Minibinder variants against phage tail protein E

The target is phage tail protein E from Pasteurellaceae.

Target sequence: MSDVIVALYFPIQDGEGKTITELKIRRPKAKDIRKMKGSTDIEQSISLLSIVTGLVPEDLDELDIADFKRAAEVVEKMQKGKLN

Starting binder sequence: SADLLLFYAEQARDFLRRGGPVSAEDAGAFVAAFLREARRFARDGERLSPEERRELRRYLREIRRLIPDAVARAAGRRLGVSADEVRRELRRQ

The predicted pose of the binder on its target:
């Protein structure tokens, strides 16, 4: 139903120059896991985050590592059925 | 859910504590998200464990202490209520 919102301590810019101040993370589905790409855990995490936020990986590459870890933890909790 | 309610309370507290580059609009968004989830939580008849209630009280104490009028107004705009109503809702939690 509702996306979980993760505030960014360090906003980023998208490819059009717009400021992104938060991530809206929808709950992943099994099909999202099947679409993930990447040979490393980090690449896979960026891929899944891209799928569930609708942001391109290039924008997510600009995240501060603290904000990335907070977002990744939300997705991990969602995969465990939490934050519902 | 309890974990989502606590997540939003923690975010609101953390953003209010940061100060500096965080805009009133950003802090207001997280106060509004917390209150929206609190309304849903109450509507759905959910309950917190004693440990979860203690954690929530800690976050709320700081939110109430730190929240400036600009943030209360920003949260109110998102909720469709006045800043005074935002403050009243925070006190009722």
């Amino acid at each position: 139903m509702s996306d979980v919102i993760v505030a960014l301590y360090f906003p980023i810019q998208d490819g059009e120059g717009k400021t992104i101040t938060e991530l809206k993370i929808r709950r992943p589905k099994a099909k999202d896991i099947r679409k993930m790409k990447g040979s490393t855990d980090i690449e896979q995490s960026i891929s899944l985050l891209s799928i569930v936020t609708g942001l391109v990986p290039e924008d997510l590459d600009e995240l501060d590592i603290a904000d990335f870890k907070r977002a990744a933890e939300v997705v991990e909790k969602m995969q465990k059925g939490k934050l519902n | 859910s309890a974990d989502l309610l606590l997540f939003y309370a923690e975010q609101a507290r953390d953003f209010l504590r940061r100060g500096g580059p965080v805009s009133a609009e950003d802090a207001g968004a997280f106060v509004a998200a917390f209150l929206r989830e609190a309304r849903r939580f109450a509507r759905d008849g959910e309950r917190l464990s004693p440990e979860e209630r203690r954690e929530l009280r800690r976050y709320l104490r700081e939110i109430r202490r730190l929240i400036p009028d600009a943030v209360a107004r920003a949260a109110g705009r998102r909720l469709g209520v006045s800043a005074d109503e935002v403050r009243r809702e925070l006190r009722r939690q």

All structures and binding outcomes described here are computed predictions, not measurements.

Round 1 mutates binder glutamine 11 to lysine. In the starting design, our initial reference, this first-helix glutamine hydrogen bonds to target Arg70 and the backbone of target Ile5. The mutation is predicted to be harmful, and the variant has no reliable placement on the target. Lysine cannot accept a hydrogen bond as glutamine can, and its positive charge probably sits poorly beside Arg70.

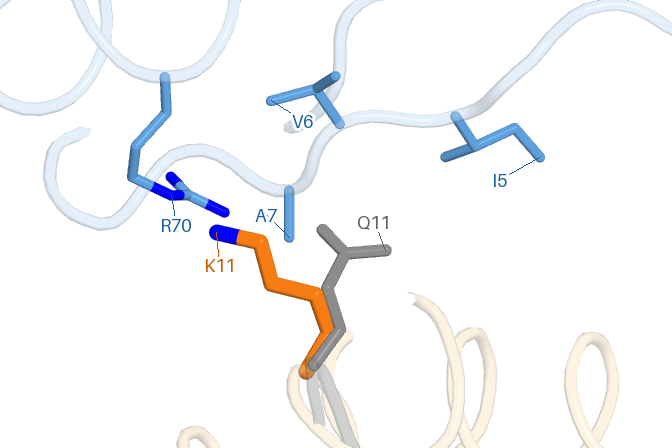
Glutamine 11 to lysine, overlaid on the reference pose, with the old side chain in gray, the new one in orange and target Ile5 and Arg70 among the residues in blue. Only one of the repeated predictions is pictured each time, with dashes for its possible hydrogen bonds; the text goes by what most predictions agree on, which may be fewer bonds.

Round 2 changes binder phenylalanine 7 to arginine, replacing a first-helix ring that rests against target Val4 and Val74. This is predicted to be harmful. No dependable complex emerges, plausibly because two valines offer nothing to compensate for burying a charge.

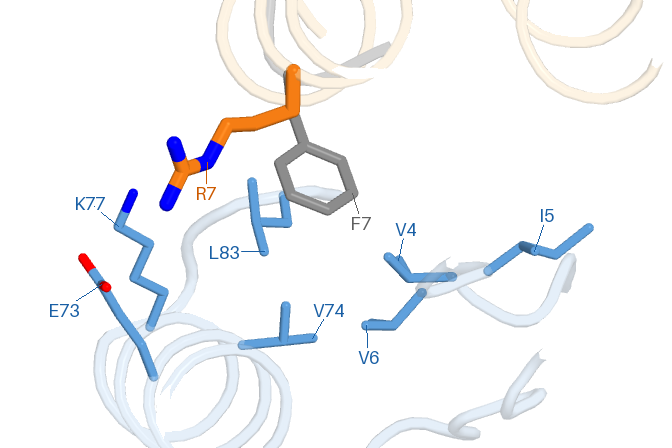
Phenylalanine 7 to arginine, overlaid on the reference pose near target Val4, Val6 and Val74.

Further along that helix, round 3 takes phenylalanine 15 to tryptophan, where the original ring lies across target Ala7, Leu8 and Tyr9. The predicted effect is harmful, and the binding mode becomes uncertain. The larger indole may not fit this stretch of the target.

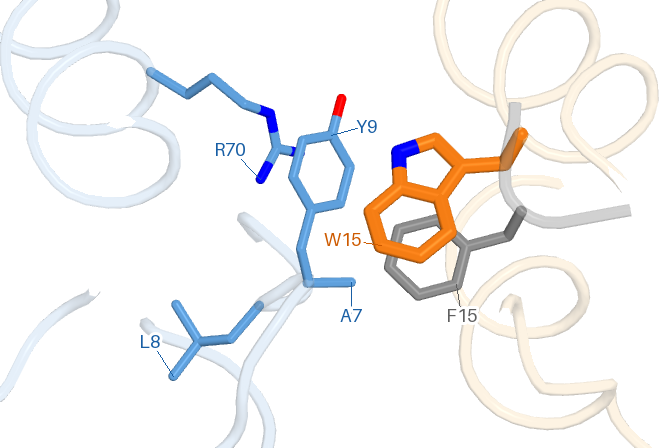
Phenylalanine 15 to tryptophan, with target Ala7, Leu8 and Tyr9.

Round 4 moves to the binder's second helix with phenylalanine 30 to tryptophan. The phenylalanine contacts Ile5, Val6 and Ala7 on a target strand. The mutation is predicted to be harmful. With no trustworthy arrangement to inspect, crowding against the strand is only a reasonable guess.

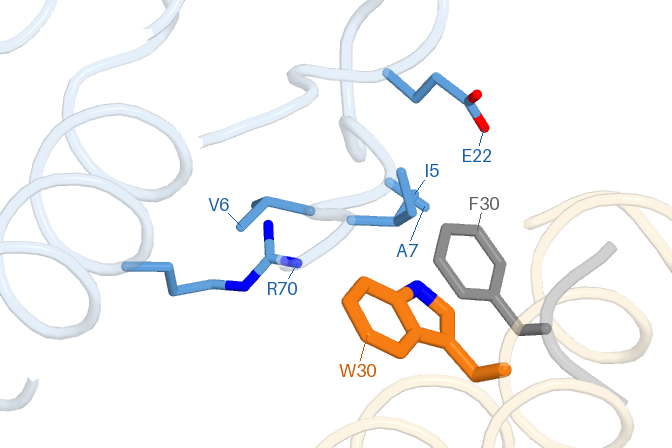
Phenylalanine 30 to tryptophan, with target Ile5, Val6 and Ala7.

In round 5 the mutation is tyrosine 8 to methionine, on the binder's first helix. The tyrosine leans on target Ile5 and hydrogen bonds to its backbone. Replacing it is predicted to be harmful, and the docking is unresolved. Methionine is hydrophobic but has no hydroxyl, so the missing hydrogen bond is a likely cause.

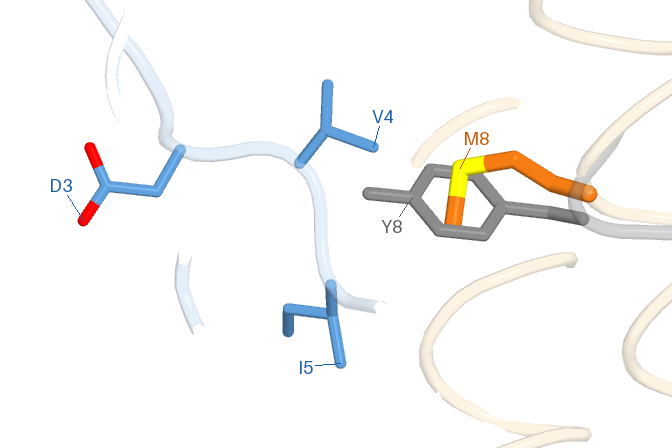
Tyrosine 8 to methionine, overlaid on the reference pose near target Asp3, Val4 and Ile5.

Round 6 changes binder phenylalanine 30 to tyrosine, adding a hydroxyl to the ring that meets target Ile5, Val6 and Ala7. It is predicted to be harmful, and the binder finds no convincing position. As with tryptophan, extra bulk here seems unwelcome.

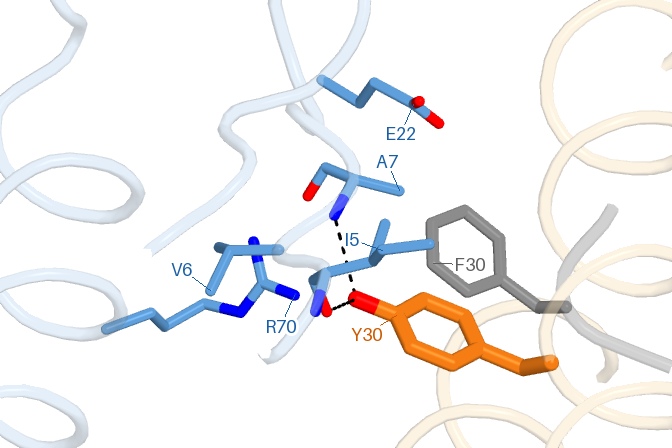
Phenylalanine 30 to tyrosine, with target Ile5, Val6 and Ala7.

Round 7 takes binder aspartate 3 to asparagine. Early in the first helix, the aspartate touches target Leu83 and hydrogen bonds to its backbone. The swap is predicted to be harmful and leaves the complex poorly defined. Since the two side chains are similar in size, the carboxylate probably matters, perhaps as a better hydrogen bond acceptor or by stabilizing the helix's amino end.

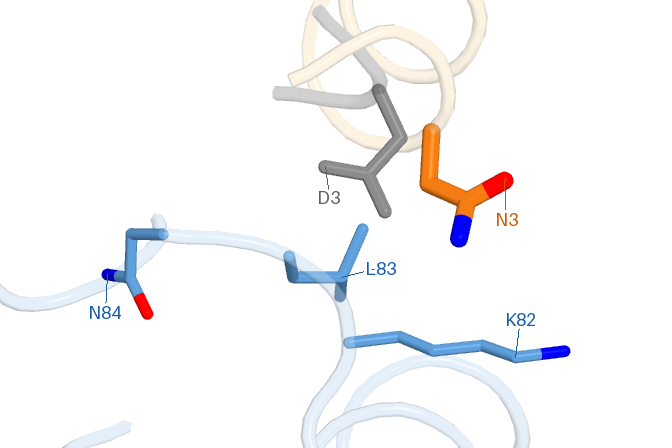
Aspartate 3 to asparagine, with target Lys82, Leu83 and Asn84.

Next door, round 8 mutates leucine 4 to tyrosine. The binder's leucine nestles against target Val4 and Leu83. The prediction is that this is harmful. The new contacts cannot be read reliably, but a long, rigid ring with a polar tip may be too much for this hydrophobic spot.

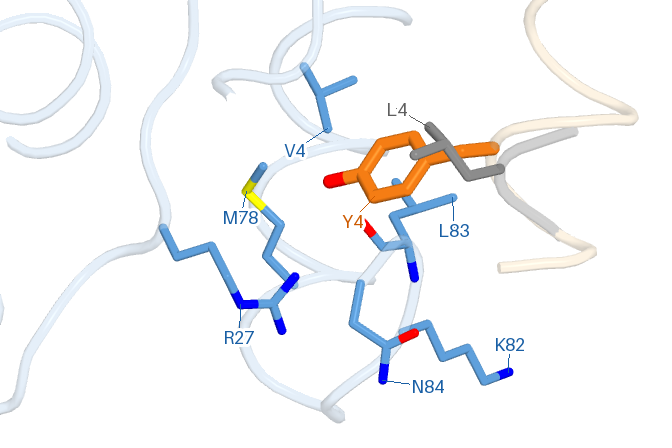
Leucine 4 to tyrosine, overlaid on the reference pose near target Val4, Met78 and Leu83.

Round 9 tries binder phenylalanine 15 to tyrosine, at the contact with target Ala7, Leu8 and Tyr9. It is predicted to be harmful, with no settled binding mode. The added hydroxyl may be crowded or lack a hydrogen bond partner.

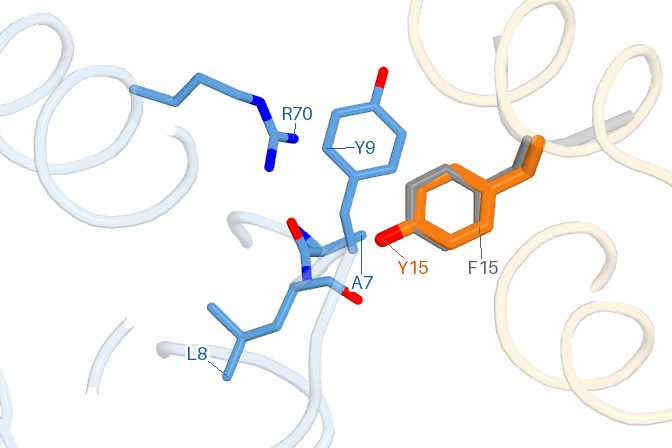
Phenylalanine 15 to tyrosine, overlaid on the reference pose near target Ala7, Leu8 and Tyr9.

Round 10 changes binder phenylalanine 30 to leucine, removing the ring that lies on target Ile5, Val6 and Ala7. This is predicted to be very helpful, and the variant becomes the reference. Leu30 keeps only the Ala7 contact, while binder Asp26 now touches and hydrogen bonds to target Thr21. A smaller residue probably lets the second helix settle more comfortably, which would also explain the tryptophan and tyrosine results.

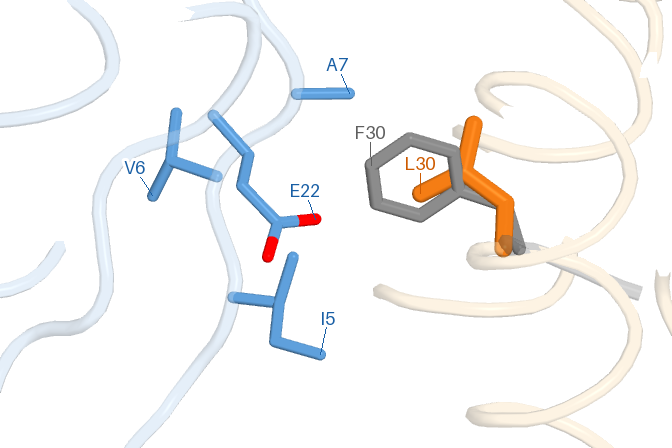
Phenylalanine 30 to leucine, with target Ile5, Val6 and Ala7.

With Leu30 carried forward, round 11 mutates binder tyrosine 8 to phenylalanine. Here the tyrosine contacts target Val4 and Ile5 and retains its hydrogen bond to the Ile5 backbone. The change is predicted to be very harmful, and the binder's placement becomes unreliable. Only the hydroxyl is gone, so this result, together with methionine, points to that hydrogen bond as an anchor.

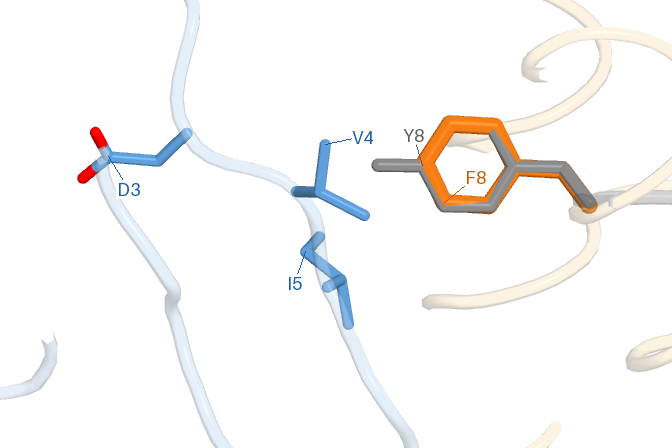
Tyrosine 8 to phenylalanine, overlaid on the reference pose near target Asp3, Val4 and Ile5.

Round 12 takes arginine 43 to methionine, at a site on the binder's second helix with no persistent target contact. The mutation is predicted to be harmless, changing essentially nothing, and is not kept. Methionine makes no lasting contact either, presumably because the position lies outside the interface.

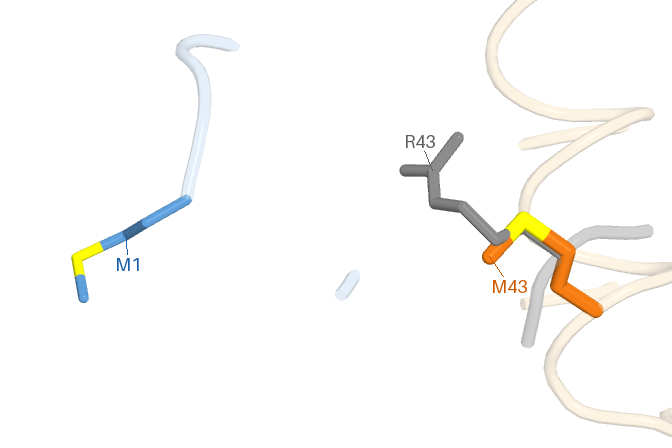
Arginine 43 to methionine, with target Met1.

Round 13 mutates binder leucine 4 to alanine, shortening the side chain that meets target Val4 and Leu83. The predicted effect is very harmful. Alanine still touches Leu83 but no longer reaches Val4. Taken with the tyrosine result, this suggests a space suited to a medium-sized aliphatic residue.

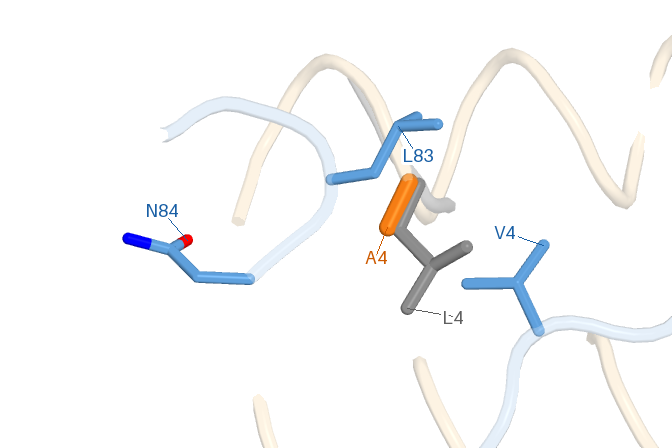
Leucine 4 to alanine, with target Val4, Leu83 and Asn84.

In round 14 the mutation is alanine 29 to isoleucine, on the binder's second helix, where the alanine only grazes target Glu22. It is predicted to be helpful, and the reference now carries Ile29 with Leu30. The isoleucine reaches target Ile5. Binder Asp26 shifts its packing from target Thr21 to Ala7 and comes near the like charge of Glu22. The added hydrophobic contact probably outweighs that repulsion.

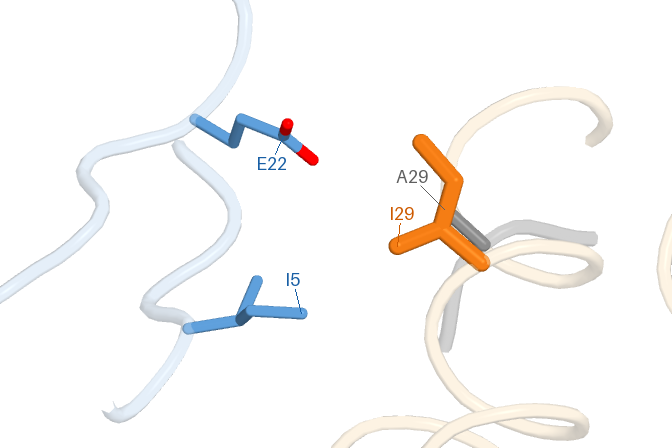
Alanine 29 to isoleucine, with target Ile5 and Glu22.

Round 15 changes proline 21 to glutamate, in the loop between the binder's first two helices. The proline has no sustained contact with the target. This is predicted to be very harmful, and no well-defined complex results. The contacts do not explain why, though an indirect effect on the loop's shape is possible.

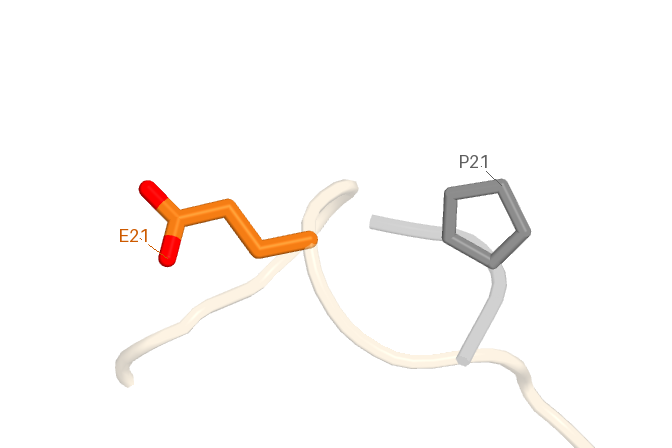
Proline 21 to glutamate, overlaid on the reference pose, with no target residue near enough to show.

Round 16 mutates binder phenylalanine 15 to arginine, replacing the ring spread over target Ala7, Leu8 and Tyr9. It is predicted to be very harmful. Arginine hydrogen bonds to the Leu8 backbone but gives up the ring's packing, and binder Asp26 loses its contact with target Ala7 and its proximity to Glu22. The polar bond apparently cannot replace a well-fitted nonpolar surface.

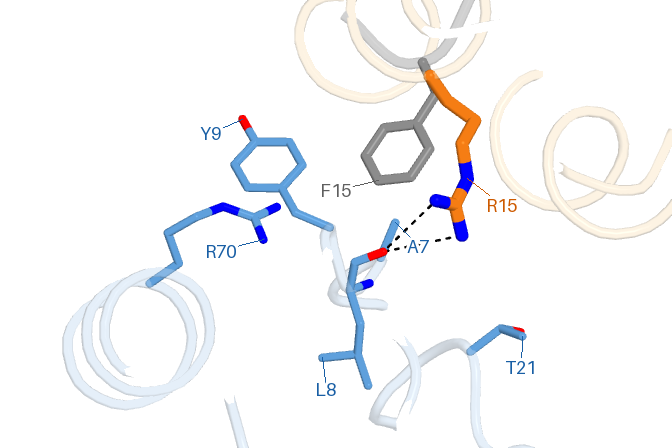
Phenylalanine 15 to arginine, with target Ala7, Leu8 and Tyr9.

Round 17 takes binder leucine 30 to alanine, where the leucine rests on target Ala7. The mutation is predicted to be helpful and joins Ile29 in a new reference. Ala30 only brushes Ala7, but binder Ile29 now lies against target Thr21 and Glu22, and binder Asp26 moves its packing from Ala7 back to Thr21. Binder Phe7 loses a contact with target Val6, and binder Arg18 loses its hydrogen bond to the backbone of target Tyr9. The trend at position 30 suggests that a small residue helps by letting its neighbors engage the target.

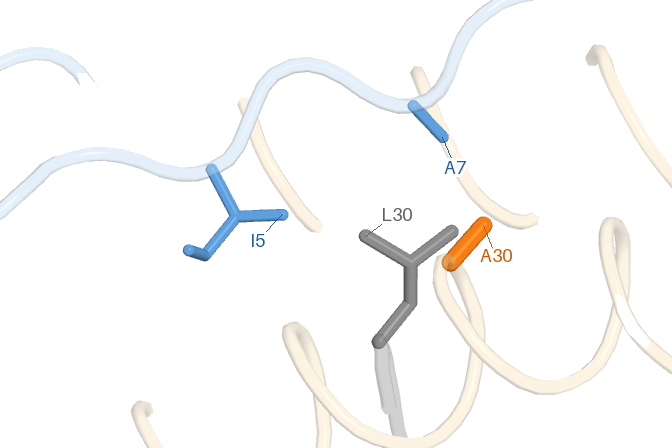
Leucine 30 to alanine, with target Ile5 and Ala7.

Round 18 applies proline 21 to glutamate to this Ala30 reference, in which the binder's proline still makes no regular target contact. Here it is predicted to be harmless, about level with the reference, and is not kept. Glutamate also stays unengaged, while neighboring binder Val22 gains a contact with target Tyr9. The contrast with round 15 suggests that the loop's tolerance depends on how position 30 seats the second helix.

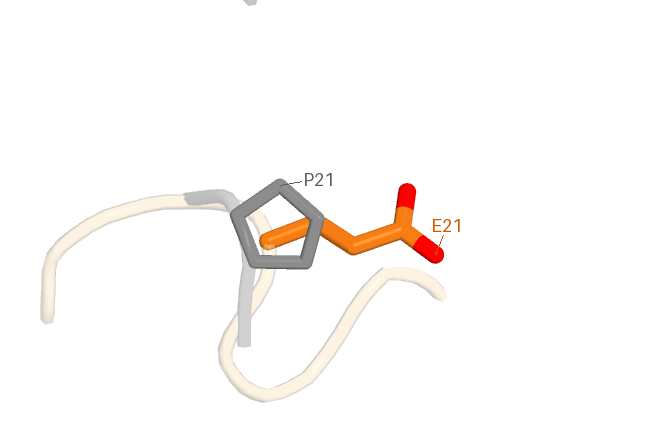
Proline 21 to glutamate, with no target residue close enough to draw.

The best design overall is the one from round 17, which differs from the start by alanine 29 to isoleucine and phenylalanine 30 to alanine. It is predicted to be far better than the start, with a confidently modelled interface.

Final binder sequence: SADLLLFYAEQARDFLRRGGPVSAEDAGIAVAAFLREARRFARDGERLSPEERRELRRYLREIRRLIPDAVARAAGRRLGVSADEVRRELRRQ

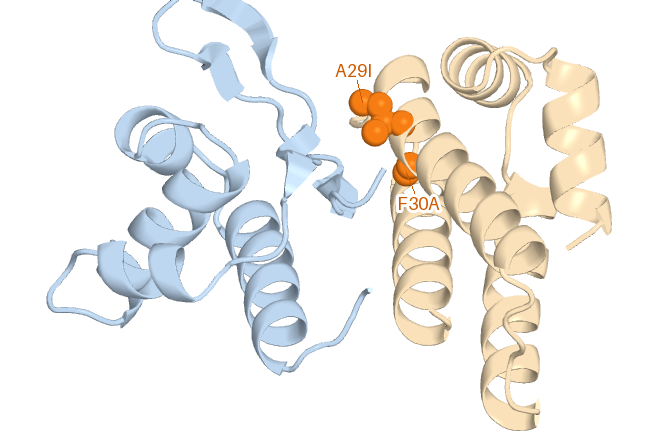
The whole final complex, with the target in pale blue, the binder in pale orange and the changed side chains, Ile29 and Ala30, as orange spheres.

The predictions favor a binder whose first helix combines closely fitted hydrophobic side chains with hydrogen bonds to the target's backbone. The packing comes from leucine at position 4 against target Val4 and Leu83, phenylalanine at 7 against target Val4 and Val74, and phenylalanine at 15 across target Ala7 to Tyr9. The favored polar residues are aspartate at 3 for the target's Leu83 backbone, tyrosine at 8 for its Ile5 backbone, and glutamine at 11 for its Ile5 and Ala7 backbone and Arg70.

On the second helix, the predictions favor a larger hydrophobic residue, isoleucine, at 29 beside a small one, alanine, at 30. The final model also places binder Ser1 on target Asn84, Arg18 on target Tyr9, Asp26 on target Thr21 and Ala33 on target Ile5, with a salt bridge from binder Arg78 to target Glu22, although no mutation tests these positions. The changes to avoid are an aromatic ring at 30, positive charge at 7, 11 or 15, a larger ring at 15, a much larger or smaller residue at 4, and loss of the charge at 3 or the hydroxyl at 8. Proline is the safer predicted choice at binder position 21, where glutamate is tolerated in only one of the two backgrounds tried.